Nanobody edits against the KH domain of ribosomal protein uS3

The target is the type-2 KH domain of uS3, a protein of the small ribosomal subunit of Treponema pallidum.

Target sequence: IRSMIRSFPECKNADIAEVEIVRHPQRVTVVMHTARPGVVIGAKGVNIEKIGAEVQKRLNKKVQIKVKEIK

Starting nanobody (VHH) sequence: EVQLVESGGGLVQPGGSLRLSCAASGFNFLIWSMSWVRQAPGKGLEWIGRIDQDGDTKYNPSLQSLVTISRDNSKNTLYLQMNSLRAEDTATYYCARRHDAGPDFDYWGQGTTVTVSS

The site on the target spans helical residues including Ile41, Ile48 and Glu49, a loop bearing Lys44 and Gly45, and a strand running from Lys62 to Val67. Numbering is sequential along each chain and follows no antibody scheme. All structures and outcomes here are computed predictions, untested by experiment. Each candidate is made from and compared with the current lead, initially the starting nanobody.

What does R97I in CDR3 do?

Result: Predicted affinity falls sharply. The binder's Arg97 hydrogen-bonds to the backbone of target Lys44, which an isoleucine side chain cannot do. That loss may be the cause, but the candidate cannot be placed reliably on the target.

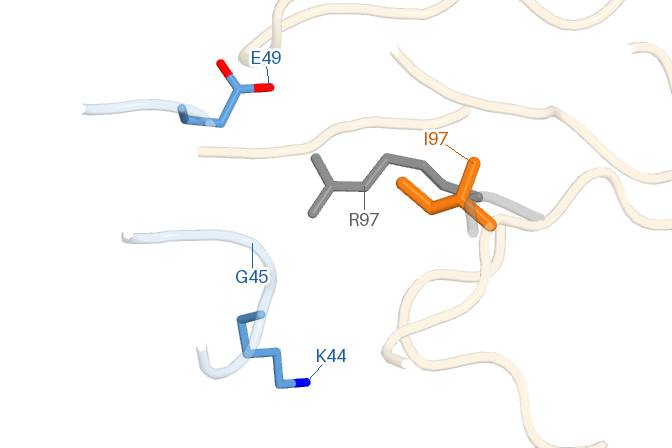
R97I overlaid on the earlier pose, with the old side chain gray, the new one orange, and target Lys44, Gly45 and Glu49 blue. In every panel, a dashed line is a polar contact in that particular model; the text counts only contacts that most of the models share.

How does H99Y, also in CDR3, fare?

Result: Predicted binding is greatly reduced, and no dependable pose emerges. The binder's His99 lies against target Ile41, Lys66 and Val67 and hydrogen-bonds to the Ile65 backbone. The larger tyrosine may be unable to reproduce that fit.

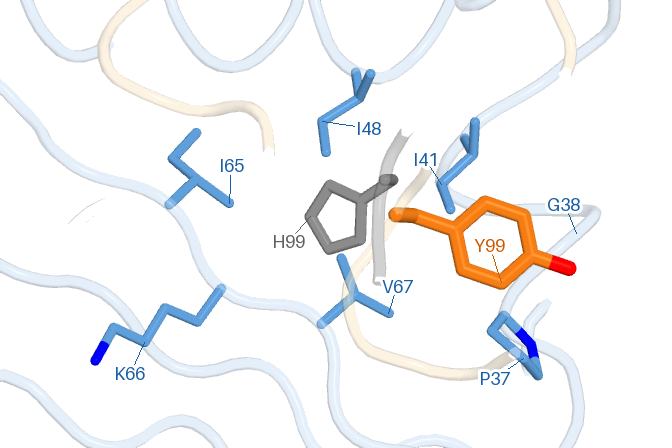
H99Y beside target Ile41, Ile65, Lys66 and Val67.

What follows from N28I/I31L/A101S/G102M, spread over CDR1 and CDR3?

Result: Predicted affinity rises, and this candidate becomes the current lead. Ile28 gives up asparagine's hydrogen bond to the target's Val63 backbone, keeps its own backbone bond to Glu49, and settles against helical Glu49, Gly52, Ala53 and Gln56. Met102 covers target Gly38 and Ile41, where glycine only grazed Ile41. Leu31 trades target Ile48 for Glu49 and Gln64, while Ser101 loosens the contact with target Val67. Added nonpolar packing plausibly helps, though no single edit can be credited.

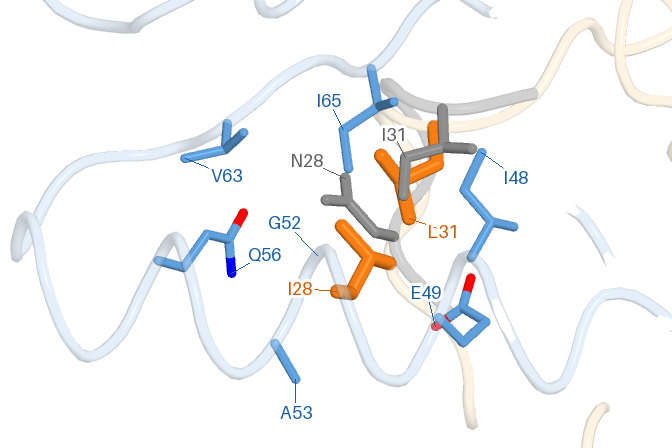
I31L and N28I near target Ile48, Glu49, Gly52, Ala53 and Gln56.

What happens with D54T/R97N?

Result: The pair is predicted to weaken binding severely, leaving the pose uncertain. The binder's Asp54, in CDR2, forms a salt bridge with target Lys66 and a hydrogen bond with Gln64. Threonine lacks the charge, and asparagine lacks arginine's reach toward target Lys44, so either edit could be responsible.

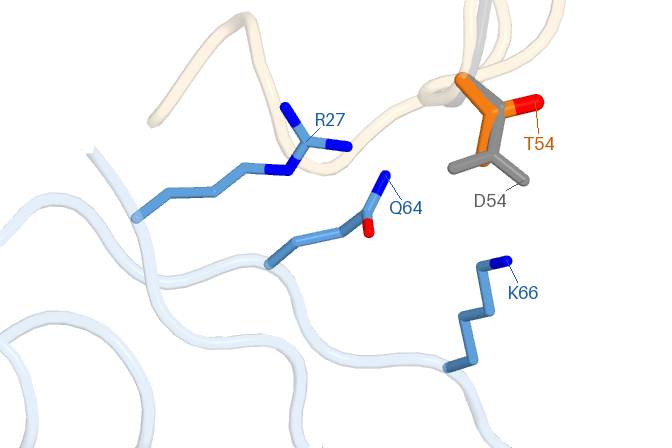
D54T overlaid on the earlier pose, with target Arg27, Gln64 and Lys66.

How does L31I, restoring the starting residue, compare?

Result: Predicted binding is essentially unchanged, and the current lead keeps Leu31. Isoleucine touches target Ile48 instead of Glu49 and Gln64 and retains Ile65, while binder Ile28 gains target Val63. The two isomers seem to fill this space comparably.

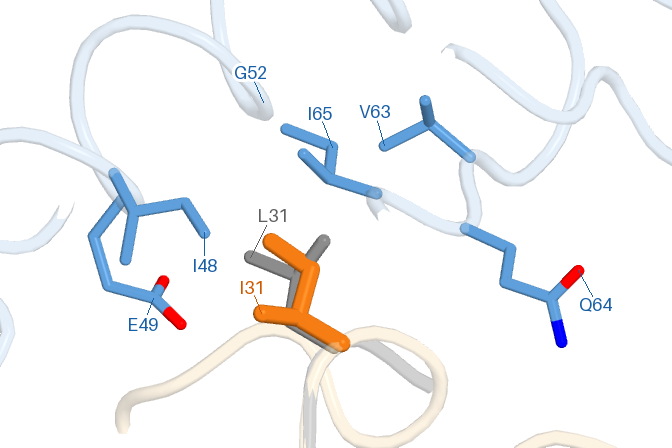
L31I among target Ile48, Glu49, Gln64 and Ile65.

What is the effect of L30M/L31N in CDR1?

Result: Predicted affinity holds about level, so neither edit is kept. Met30 extends its contact from target Gln64 to Lys62 and Val63, and Asn31 leaves target Glu49 but hydrogen-bonds to the Ile65 backbone. Losses elsewhere, including binder Ile28's contacts with target Ala53 and Gln56, may offset these gains.

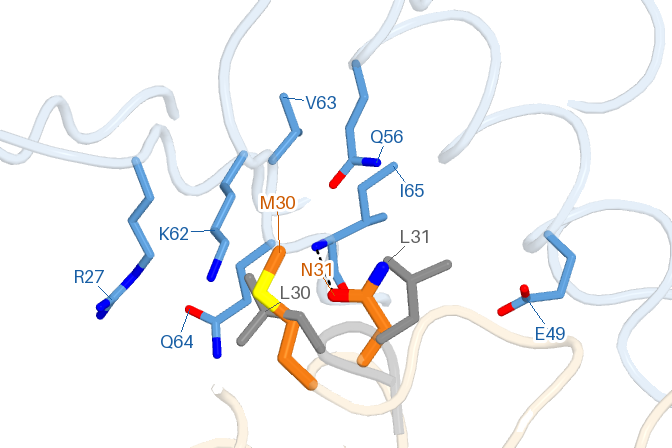
L31N and L30M along target Lys62, Val63, Gln64 and Ile65.

What does Q53E/D54Y/R97N/H99Y do across CDR2 and CDR3?

Result: Predicted affinity falls steeply, with no trustworthy pose. All four original residues make polar contacts: Gln53 and His99 with the target's Ile65 backbone, Asp54 with target Lys66, and Arg97 with the target's Lys44 backbone. H99Y was damaging alone and might suffice here.

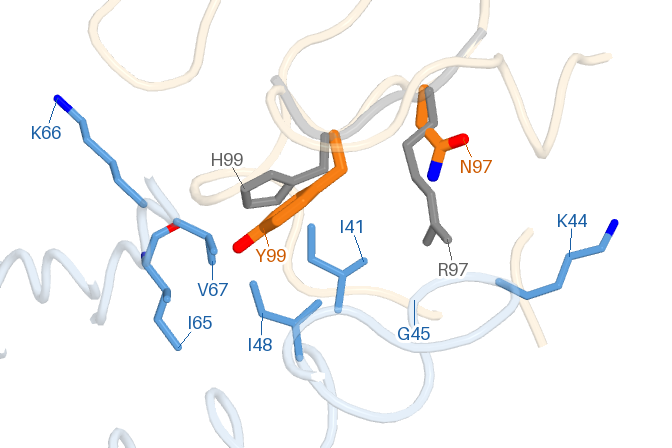
H99Y and R97N overlaid on the earlier pose, near target Ile41, Lys44 and Ile65.

How does L30Q/R97Q fare?

Result: Predicted binding is much reduced, and the complex cannot be modelled with confidence. Binder Leu30 had rested against target Gln64. Glutamine at 97 can donate hydrogen bonds but is neutral and shorter than arginine. Given R97I, that edit is the likelier cause, although L30Q may contribute.

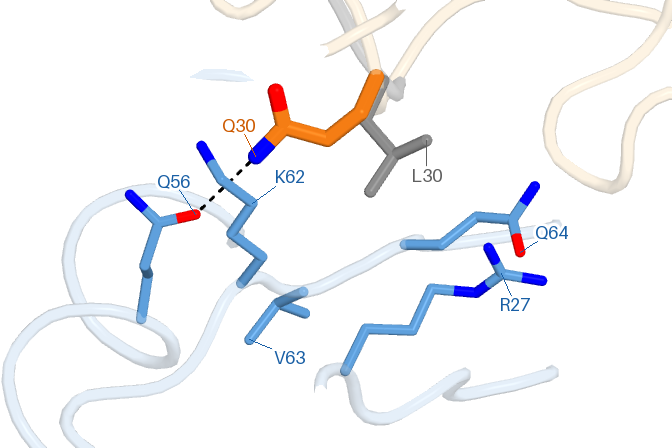
L30Q near target Arg27, Lys62, Val63 and Gln64.

What does M102N do on its own?

Result: This edit is predicted to weaken binding. Methionine lies over target Gly38 and Ile41, whereas asparagine finds no lasting contact. This helical patch appears to prefer a long, nonpolar side chain.

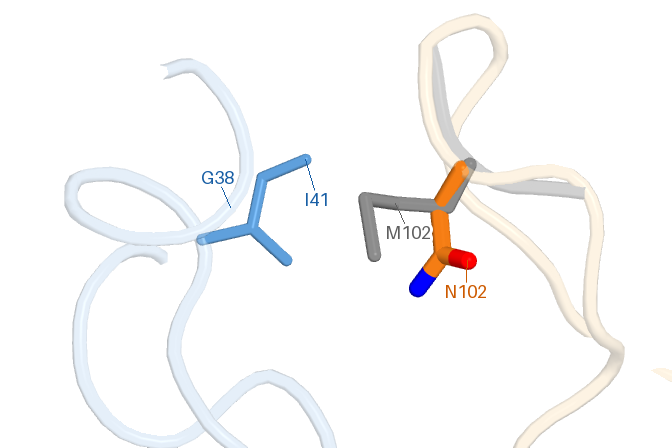
M102N opposite target Gly38 and Ile41.

What follows from I28N/M102G?

Result: Predicted affinity falls a long way, and no reliable pose is found. The edits remove side chains that covered the target's helices around Gly52 and Ile41. Lost packing probably matters but cannot be the whole explanation, since the starting nanobody has a modelled interface with both Asn28 and Gly102.

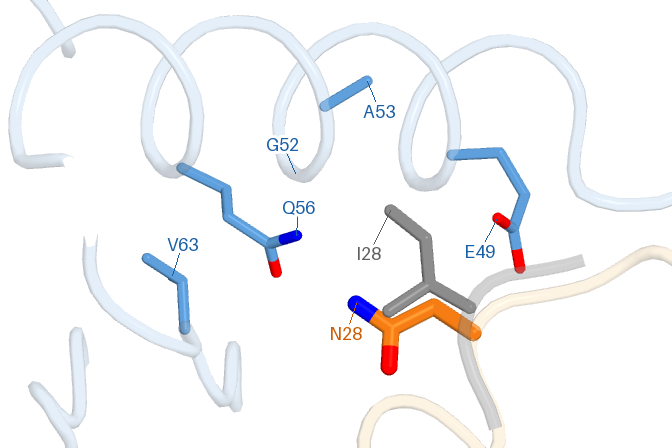
I28N beside target Glu49, Gly52, Ala53 and Gln56.

How do two methionines, L31M/H99M, compare?

Result: Predicted binding is reduced. Met31 keeps target Gln64 and Ile65 and swaps Glu49 for Ile48. Met99 still touches target Ile41 and Ile48 but loses Val67 and the hydrogen bond to the Ile65 backbone. A looser hold on the strand is a plausible cause, though binder Ile28 also loses some helix contact.

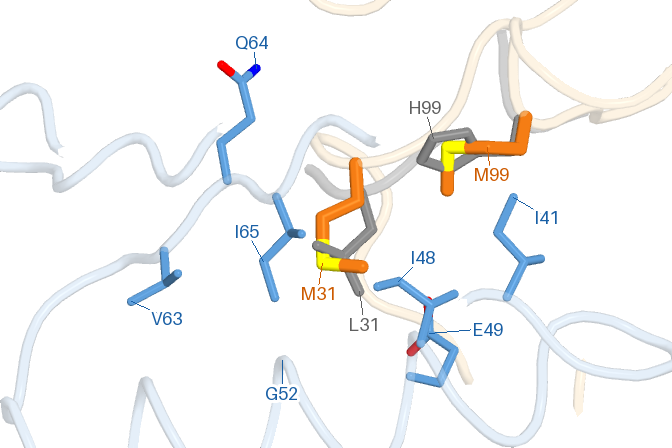
L31M and H99M with target Ile41, Ile48, Gln64 and Ile65.

What is the effect of D106N in CDR3?

Result: Predicted binding is improved, and Asn106 joins the current lead. Aspartate's backbone hydrogen-bonded to target Lys44, whereas asparagine simply rests against that residue. These contacts do not explain why removing a negative charge beside a lysine helps.

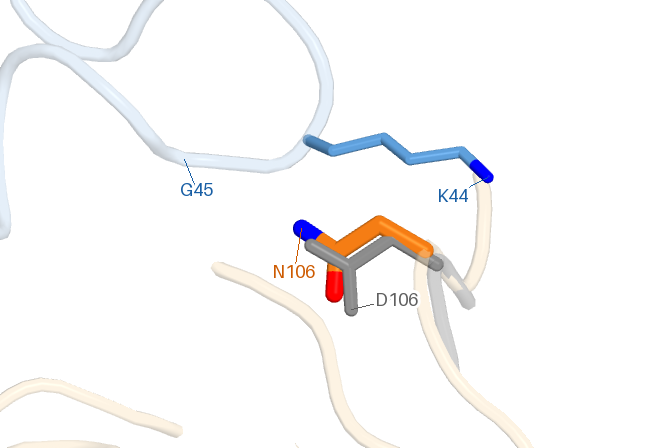
D106N next to target Lys44 and Gly45.

What happens with F27H/I28L/L31H/Y107S?

Result: Predicted affinity falls sharply. Leu28 retains only Gly52 on the target helix, and Ser107 loses tyrosine's contact with target Lys44. His27 leans on target Glu49, His31 bonds to the target's Ile65 backbone, and binder Arg97 gains a salt bridge to target Glu49. These additions apparently fail to compensate, and the blame cannot be assigned to one edit.

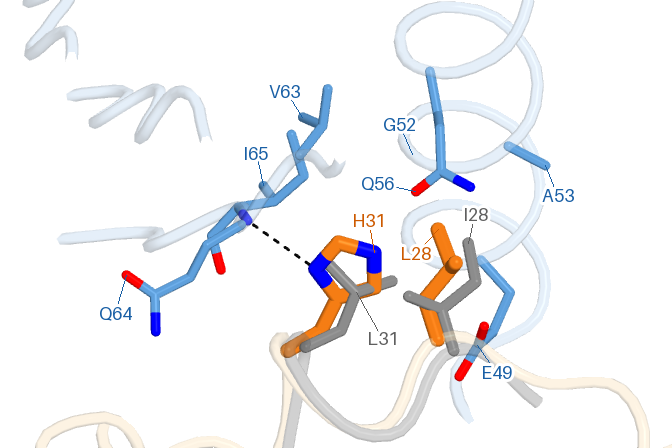
L31H and I28L near target Glu49, Gly52, Gln64 and Ile65.

What does W32K/H99W do?

Result: The pair is predicted to weaken binding greatly, with no convincing placement on the target. Binder Trp32, in CDR1, covers target Gly45 and Ile48 and hydrogen-bonds to Glu49. Lysine could pair with that glutamate but lacks the broad ring, while tryptophan may be too bulky at 99.

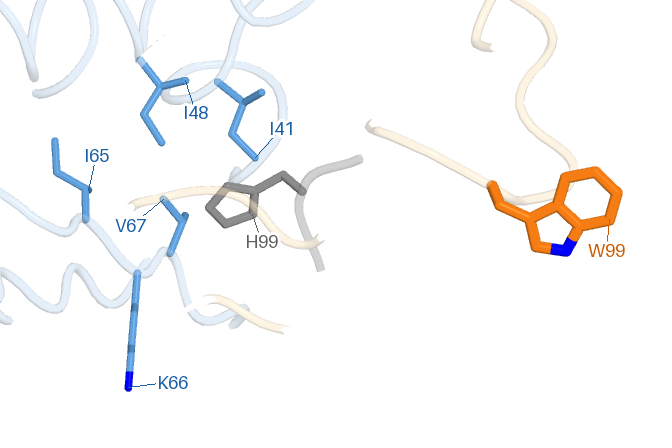
H99W overlaid on the earlier pose, among target Ile41, Ile48, Ile65 and Val67.

How does I28L/S101L fare?

Result: Predicted binding is about unchanged, and the current lead stands. Leu28 keeps target Glu49 and Gly52 but loses Ala53 and Gln56. Leu101 makes firmer contact with target Pro37 and Val67, while binder Met102 loses target Gly38. Gains and losses may cancel.

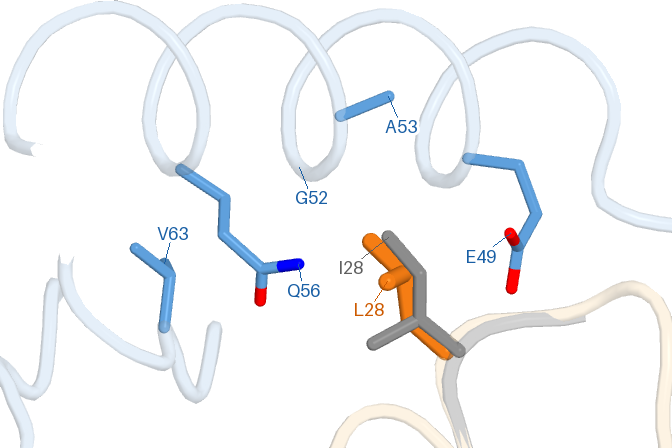
I28L against target Glu49, Gly52, Ala53 and Gln56.

What follows from L31I/Q53T?

Result: Predicted affinity rises, and both edits are kept. Ile31 exchanges target Gln64 for Ile48. Thr53 gives up glutamine's bond to the target's Ile65 backbone and hydrogen-bonds to Gln64 through its side chain instead of its backbone. Binder Ile28, His99 and Ser101 gain packing against target Val63, Ile48 and Val67, respectively. L31I alone was neutral earlier, which points to Q53T or the combination.

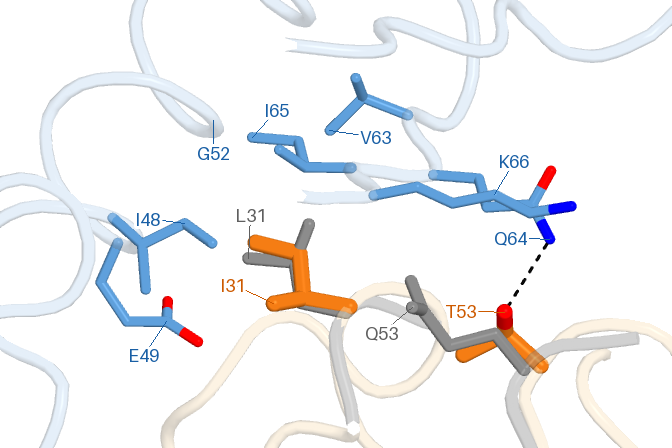
L31I and Q53T with target Ile48, Glu49, Gln64 and Ile65.

This candidate is the best overall. It differs from the start by N28I/Q53T/A101S/G102M/D106N, with greatly improved predicted binding and a confidently modelled interface.

Final sequence: EVQLVESGGGLVQPGGSLRLSCAASGFIFLIWSMSWVRQAPGKGLEWIGRIDTDGDTKYNPSLQSLVTISRDNSKNTLYLQMNSLRAEDTATYYCARRHDSMPDFNYWGQGTTVTVSS

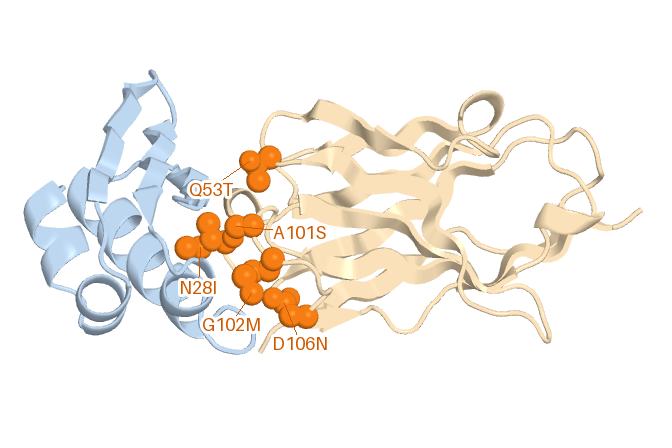
The final complex, with the target pale blue, the binder pale orange and side chains that differ from the start as orange spheres.

Against this target, the predictions favor polar anchors surrounded by nonpolar packing. The best-supported binder anchors are Arg97, reaching the target's Lys44 backbone, and His99, fitting beside target Ile41 and Val67 while bonding to the Ile65 backbone. Trp32 near target Glu49, Asp54 opposite target Lys66 and Tyr107 against target Lys44 also look worth keeping, though they were changed only alongside other edits.

For packing, the predictions favor a branched hydrophobic residue at binder position 28 and methionine at 102, both facing target helices. Neutral asparagine is preferred to aspartate at 106, and threonine suits 53 when paired with Ile31. Positions 30, 31 and 101 appear more tolerant. The edits to avoid are those that shorten Arg97, put a larger ring at 99, or swap the helix-facing hydrophobic residues for small or polar ones.